Client: The target is the chemotaxis protein CheW, from Eubacterium: MEFKPVVFRIGKEEYGVDINVVRGIEKVMQVVPVPNANRIIKGIINLRGSIIPICSLRRKFGKEDIPYNEDTKFIIVKTETLSIGLEVDSVGDIQNVEENNIFPVPGILVSEDTEYYKNILNVNGRLIVMLDVDKLLKEEEMKALQKTVESL

The starting minibinder is: QKEYKLEENFKKMKKYFKKFMKKEKKFYKFSGGGDHDDDDDDDDKKDFQYYRIIYKIIQILFRRRKNGNHKKLNKIIKKFIKFLKKFLESQ

This is the structural model for those sequences.
Amino acid sequence: MEFKPVVFRIGKEEYGVDINVVRGIEKVMQVVPVPNANRIIKGIINLRGSIIPICSLRRKFGKEDIPYNEDTKFIIVKTETLSIGLEVDSVGDIQNVEENNIFPVPGILVSEDTEYYKNILNVNGRLIVMLDVDKLLKEEEMKALQKTVESL
Amino acid sequence: QKEYKLEENFKKMKKYFKKFMKKEKKFYKFSGGGDHDDDDDDDDKKDFQYYRIIYKIIQILFRRRKNGNHKKLNKIIKKFIKFLKKFLESQ
């Protein structure tokens, strides 16, 4: 099976999401804080009239925030519930990945910290962890976020 | 004290993985590196890549250990050490 990731970096680590869930890649803009219980959600942006919550993947991965710079991007993804923006350190090249380089998440690694890992890609010695955008937040957190966005 | 155990087991895992890497190098030497075109060798290469993937992901999780679940990560590391030991004994 052939696979097209949108690849990005958080620190030294490479991750990806399926291009089919990506709505766009945006330069950073001012994030307006909103009341919420989950610190991973930095706030919202107004993207051409649409209210998009911004999810910090650095915070999700237990890393400290860094200042925005010219490489910082928001990857807009569509989940089953709503569109969200993933704040990432930089975006890399998109390549087709052949089935021989696509691996399932090893069973030994299944835990709370890896439940949102979808697949592992090995591209010329580079390890890329594919994320399931629908599992980045708990269901109740997604629904609460959806309600917040709808109230704006 | 729990962080002690995690670091100690991580170091132990690295030692076993180093031995694993030496076995992988021998395997590729016997396979006549680069002088074959059969698909059967692809399955063996996937097996070595599987262990390398586990090791790399454990390294990622170890770097996050300040904010991660130390008990679960330590358990994963211990299981991987057992896998590496079994692999090394079967070779």

Consultant: All structures and binding effects here come from computer modelling, not measurement.

Client: What happens if the binder's isoleucine 53 goes to methionine and isoleucine 76 to alanine?

Consultant: That variant ranks lower than the starting design, which remains our reference. Ile53, on binder helix 2, rests against target Phe103, Pro106, Ile120 and Leu127, while Ile76, on helix 3, grazes target Ile108 and Leu109. The variant cannot be placed reliably, so its contacts are unknown, and either change could be responsible.

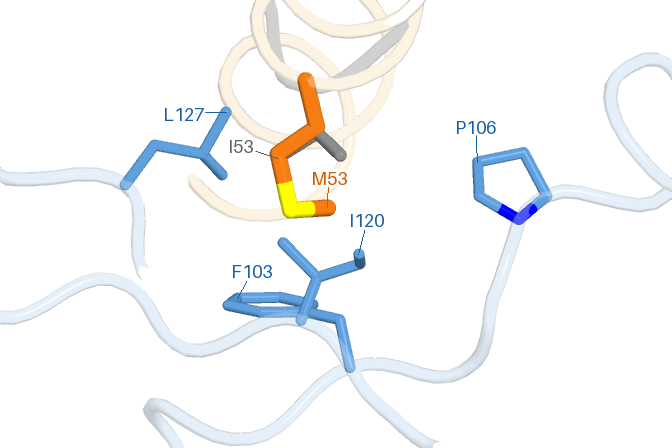
Isoleucine 53 to methionine, with the old side chain gray, the new one orange, and target Phe103, Pro106, Ile120 and Leu127 blue. Throughout, dashed lines are the polar contacts of just the one model drawn; the description keeps to bonds found in a majority of the models.

Client: And isoleucine 53 to phenylalanine, with arginine 64 to phenylalanine?

Consultant: The calculation strongly disfavors it. Arg64, on helix 2, normally forms a salt bridge with target Glu13, hydrogen-bonds to Tyr15 and leans on Phe61. Phenylalanine can make neither polar link, and may fit poorly at 53, though there is no dependable pose to confirm this.

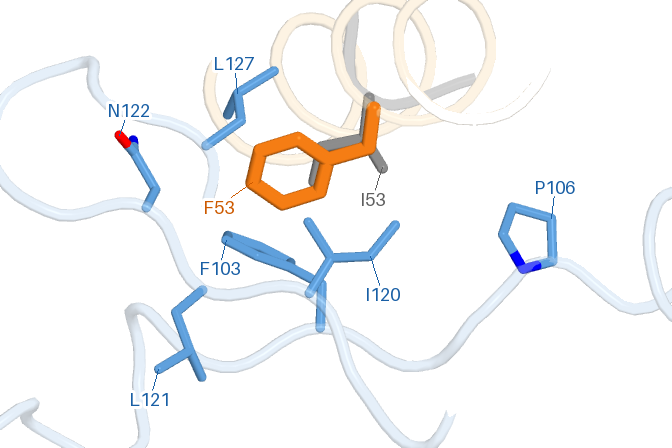
Isoleucine 53 to phenylalanine, with target Phe103, Pro106, Ile120 and Leu127.

Client: What about lysine 46 to tryptophan and isoleucine 57 to arginine?

Consultant: This is a far poorer predicted binder, and its placement is uncertain. Binder Lys46 has no lasting contact, but Ile57 sits against target Leu109 and Ile120. Putting a charge among those hydrophobic side chains is the likelier problem, although neither change is tested alone.

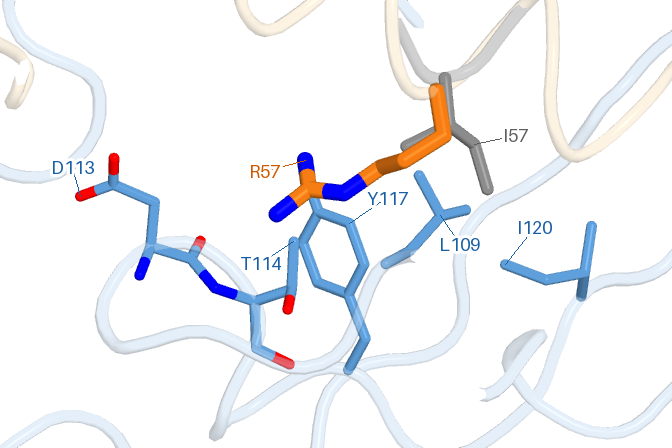
Isoleucine 57 to arginine, overlaid on the reference pose, with target Leu109, Tyr117 and Ile120.

Client: How does arginine 52 to tyrosine fare?

Consultant: It ranks higher and becomes the reference. Arg52, on helix 2, makes no consistent contact, whereas the tyrosine brushes target Asn122 and Gly125. The ring may cover a little more of the interface's edge, but such light contact explains the gain only partly.

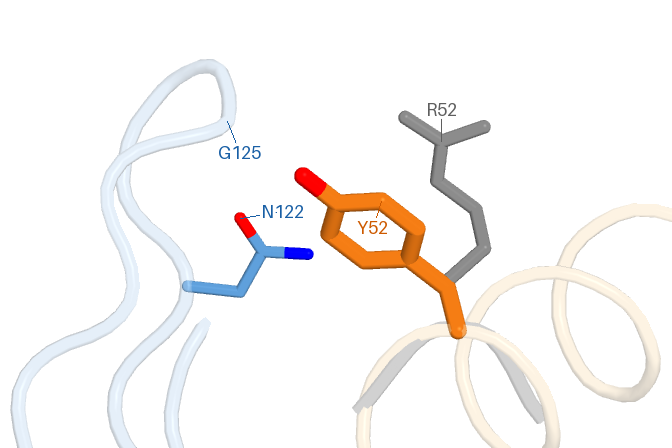
Arginine 52 to tyrosine, with target Asn122 and Gly125.

Client: What of glutamine 49 to leucine with isoleucine 53 to arginine?

Consultant: The pair is predicted to impair binding. Leu49 loses the glutamine's contact with target Phe103, and Arg53 keeps target Phe103 and Leu127 but gives up Pro106 and Ile120. Farther away, binder Arg64 and Asn67 lose their polar links, although Asn69 gains a backbone hydrogen bond to target Asp113. A charge on this nonpolar patch may shift the whole helix.

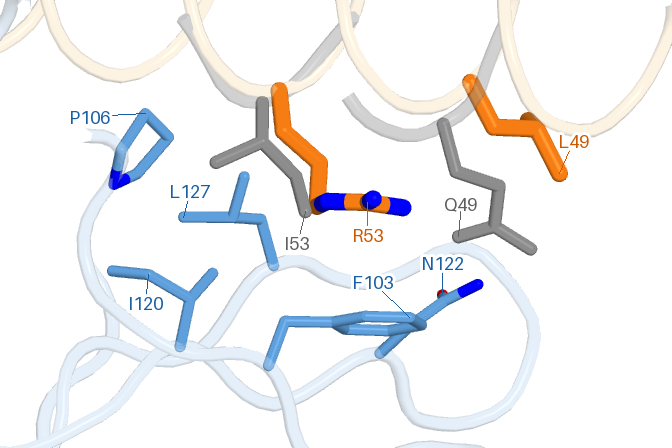
Isoleucine 53 to arginine and glutamine 49 to leucine, with target Phe103, Pro106, Ile120 and Leu127.

Client: Suppose isoleucine 53 goes to tryptophan and phenylalanine 80 to asparagine?

Consultant: That ranks far lower. Trp53 reaches target Ile120, Asn122 and Leu127 but leaves Phe103 and Pro106. On helix 3, Asn80 still meets target Ile108, now with a small polar group in place of a hydrophobic ring. Both could hurt. Isoleucine's compact, branched shape seems to suit 53, though each replacement comes with a second change.

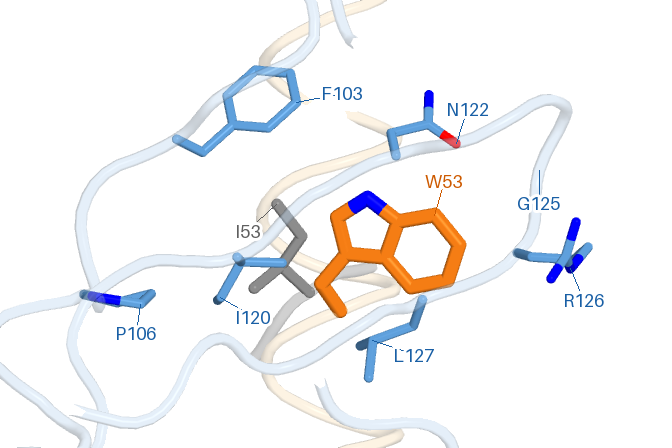
Isoleucine 53 to tryptophan, with target Phe103, Pro106, Ile120, Asn122 and Leu127.

Client: And leucine 61 to alanine plus isoleucine 76 to leucine?

Consultant: Together they are predicted to be very damaging. Leu61, on helix 2, rests on target Thr114, a contact alanine loses. Leu76 retains target Leu109 and adds Ile108, so the gap left at 61 is the more plausible cause.

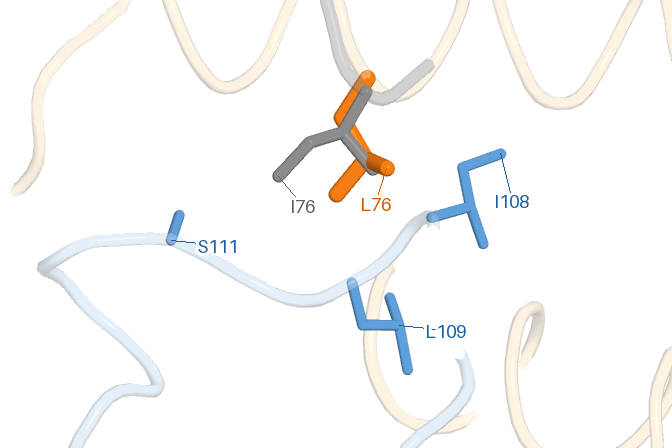
Isoleucine 76 to leucine, with target Ile108, Leu109 and Ser111.

Client: What comes of isoleucine 54 to threonine and arginine 64 to glutamine?

Consultant: This variant is a better predicted binder and takes over as the reference. The smaller Thr54 keeps target Leu109 while releasing Pro106 and Ile108, and binder Ile58 now meets Leu109 too. Gln64 preserves the hydrogen bond to target Tyr15 and the contact with Phe61, but not the Glu13 salt bridge. Binder Asn67 also loses its hydrogen bond to the backbone of target Gly62. The helix may settle more comfortably, but these contacts, mostly losses, do not explain the gain.

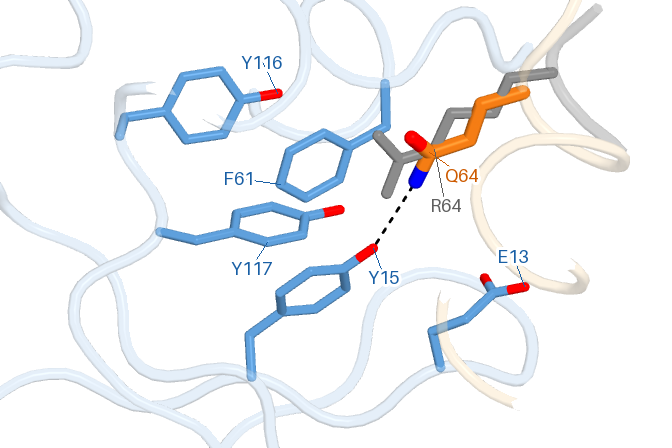
Arginine 64 to glutamine, with target Glu13, Tyr15 and Phe61.

Client: How about lysine 56 to methionine and phenylalanine 83 to glutamate?

Consultant: They are predicted to be tolerated, with no real gain, so the reference stands. Binder position 56 still touches target Leu127, and 83 still touches Ile108. Perhaps the carbon portion of quite different side chains is enough for these contacts.

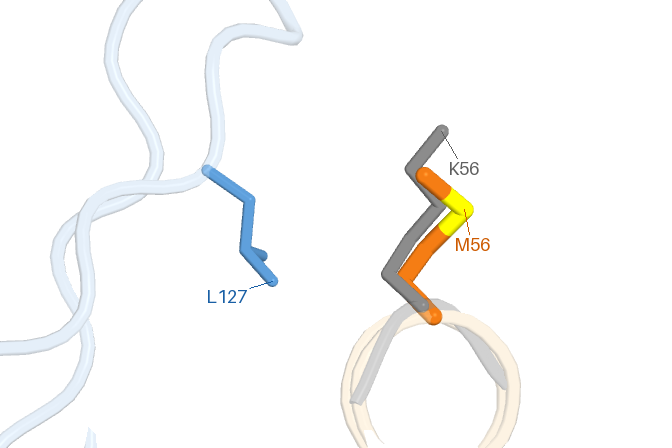
Lysine 56 to methionine, with target Leu127.

Client: And leucine 61 to valine with asparagine 67 to isoleucine?

Consultant: Predicted binding is severely impaired. Val61 loses target Thr114 and only skims Tyr117, while Ile67 loses the asparagine's contact with target Gly62. Valine, like alanine, may lack leucine's reach, though the change at 67 could contribute.

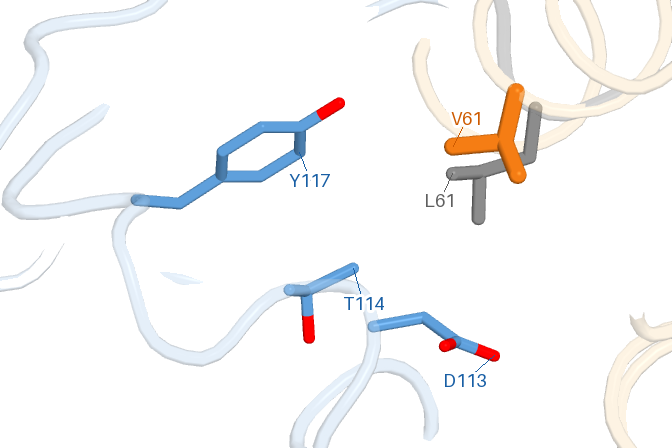
Leucine 61 to valine, with target Asp113, Thr114 and Tyr117.

Client: What about asparagine 67 to alanine and lysine 72 to threonine?

Consultant: The calculation favors this pair, and both changes enter the reference. Ala67, at the end of helix 2, lies against target Phe61 instead of Gly62, a reasonable setting for a methyl group. On helix 3, Thr72 trades the lysine's salt bridge with target Glu112 for a faint contact with Ser111. Meanwhile, binder Asn69 gains a backbone hydrogen bond to target Asp113, and binder Ile76 settles against target Leu109. Smaller side chains may allow a closer approach, but neither change can be credited alone.

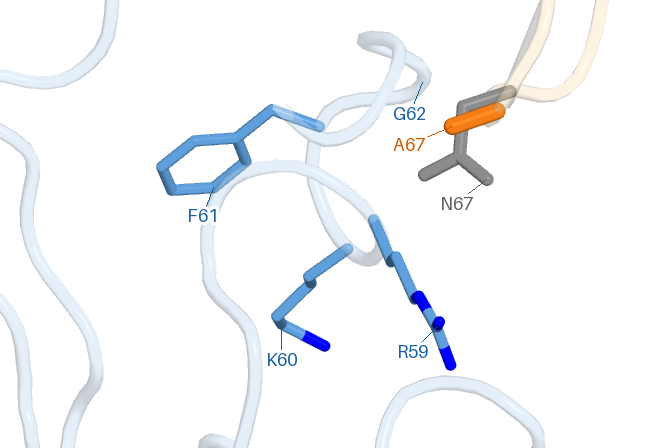
Asparagine 67 to alanine, with target Phe61 and Gly62.

Client: What do tyrosine 28 to glutamate and glutamine 49 to glutamate do?

Consultant: The ranking hardly moves, and neither is kept. Position 28, on helix 1, has no stable target contact either way. Glu49 is shaped like glutamine and preserves both the contact with target Phe103 and the hydrogen bond to Asn122.

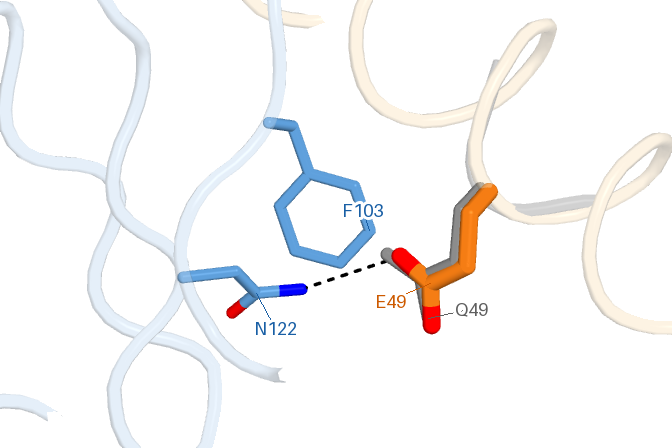
Glutamine 49 to glutamate, with target Phe103 and Asn122.

Client: And leucine 61 to phenylalanine?

Consultant: It is a much poorer predicted binder. The ring keeps target Thr114 and adds Leu109 and Tyr117, but binder Asn69 loses its backbone hydrogen bond to target Asp113. The extra bulk may push the neighboring loop away. Taken with alanine and valine, this suggests that 61 needs leucine's particular size and shape, and that more contact need not mean a better fit.

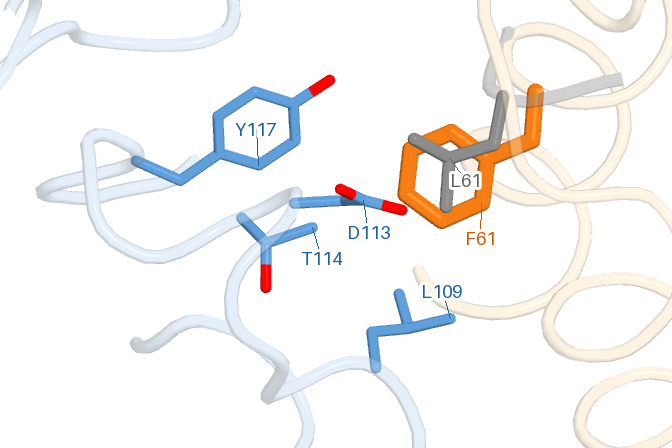
Leucine 61 to phenylalanine, with target Leu109, Asp113, Thr114 and Tyr117.

Client: How do phenylalanine 62 to tyrosine and glycine 68 to leucine fare?

Consultant: The variant ranks about level with the reference, which stays. Neither ring at binder position 62 engages the target steadily. In the binder's loop, Leu68 rests on target Asp113, which glycine only grazes, and binder Leu61 picks up target Tyr117, without evident benefit.

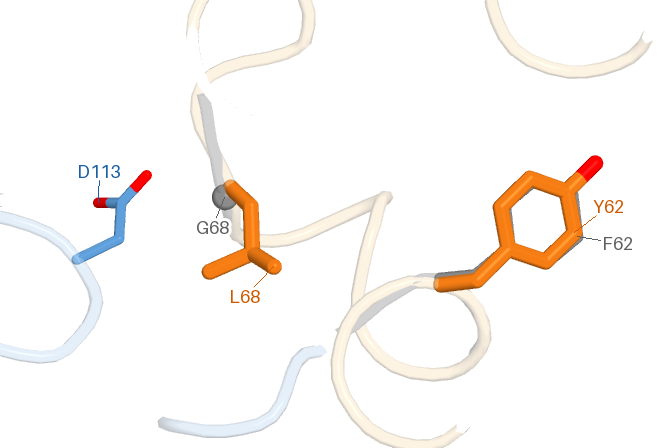
Glycine 68 to leucine and phenylalanine 62 to tyrosine, with target Asp113.

Client: What about methionine 21 to glutamate with glutamine 49 to glutamate?

Consultant: The calculation neither favors nor disfavors them, so they are left out. Position 21, on helix 1, has no regular partner on the target before or after. Glu49 again reproduces glutamine's contacts with target Phe103 and Asn122.

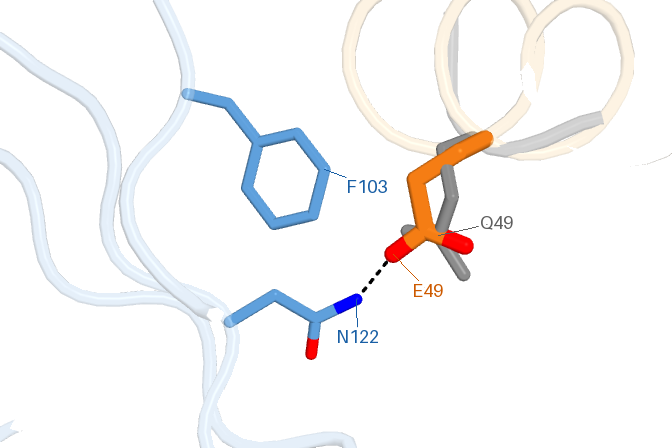
Glutamine 49 to glutamate, beside target Phe103 and Asn122.

Client: And threonine 72 to serine?

Consultant: It is an equally good predicted binder, more or less, and threonine stays. Both small hydroxyl side chains just reach target Ser111, so threonine's methyl group appears to matter little.

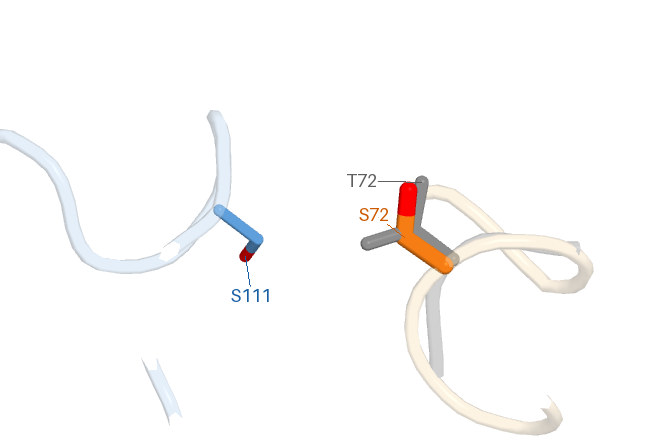
Threonine 72 to serine, with target Ser111.

Client: Suppose glutamine 49 goes to glutamate and glutamate 89 to lysine?

Consultant: Predicted binding is essentially unchanged, and the reference holds. Glu49 stays against target Phe103 but here lacks the hydrogen bond to Asn122, suggesting that bond is dispensable. The charge reversal at 89, on helix 3, involves no persistent target contact.

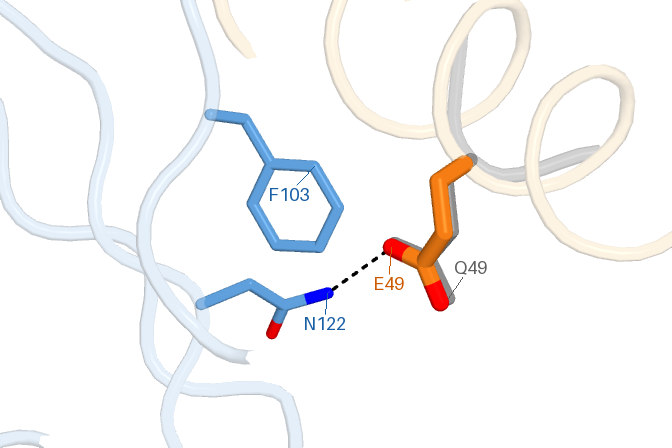
Glutamine 49 to glutamate, shown with target Phe103 and Asn122.

Client: What does glycine 68 to leucine do by itself?

Consultant: It is predicted to be tolerated but brings no advantage, and is not adopted. Leu68 again makes fuller contact with target Asp113, and binder Leu61 gains target Tyr117, while binder Ala67 loses target Phe61. These shifts may offset each other.

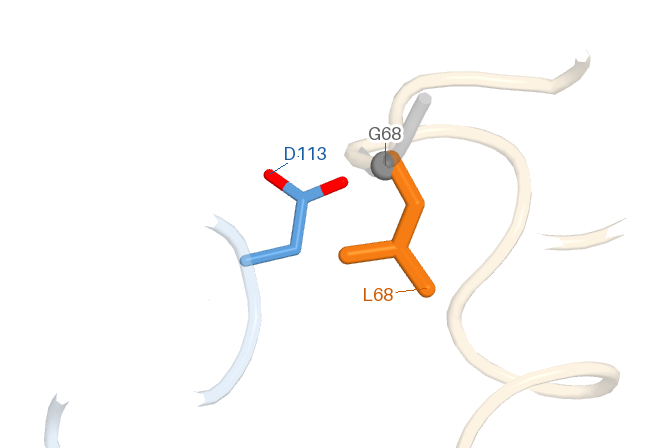
Glycine 68 to leucine, with target Asp113.

Client: Which design is best overall?

Consultant: The one carrying arginine 52 to tyrosine, isoleucine 54 to threonine, arginine 64 to glutamine, asparagine 67 to alanine and lysine 72 to threonine. It ranks far higher than the start, and its interface is predicted with confidence.

Its sequence is: QKEYKLEENFKKMKKYFKKFMKKEKKFYKFSGGGDHDDDDDDDDKKDFQYYYITYKIIQILFRQRKAGNHKTLNKIIKKFIKFLKKFLESQ

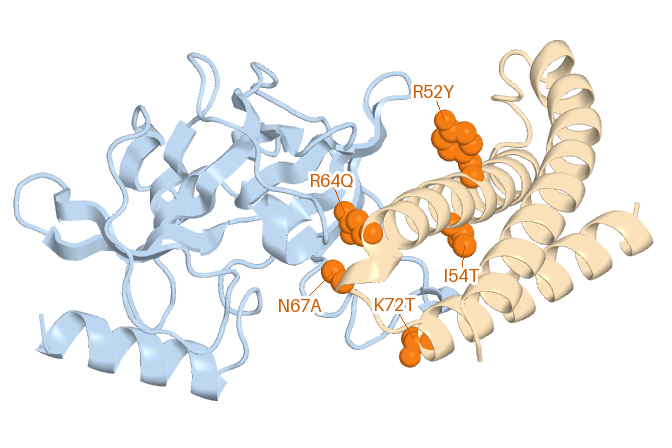
The final complex, with the target pale blue, the binder pale orange and side chains that differ from the start as orange spheres.

Client: So what does CheW want from a binder?

Consultant: The predictions favor a hydrophobic face on helix 2, with Ile53 on target Phe103, Pro106 and Ile120, Ile57 on target Leu109, Ile120 and Leu127, and Leu61 on target Thr114. Around these, binder Tyr50 covers target Pro106, binder Thr54, Ile58 and Ile76 meet target Leu109, and binder Lys79, Phe80 and Phe83 surround target Ile108.

Toward the edges, they favor tyrosine at 52 and, as parts of paired changes, glutamine at 64 to hydrogen-bond with target Tyr15 and small side chains at 67 and 72. The best design also has a salt bridge from Arg63 to target Glu13 and a backbone hydrogen bond from Asn69 to target Asp113. Binder positions 49, 56, 68 and 83 accept some variation.

The calculation disfavors variants that put arginine at 53 or 57, a longer or bulkier side chain at 53, or a smaller or larger one in place of leucine at 61.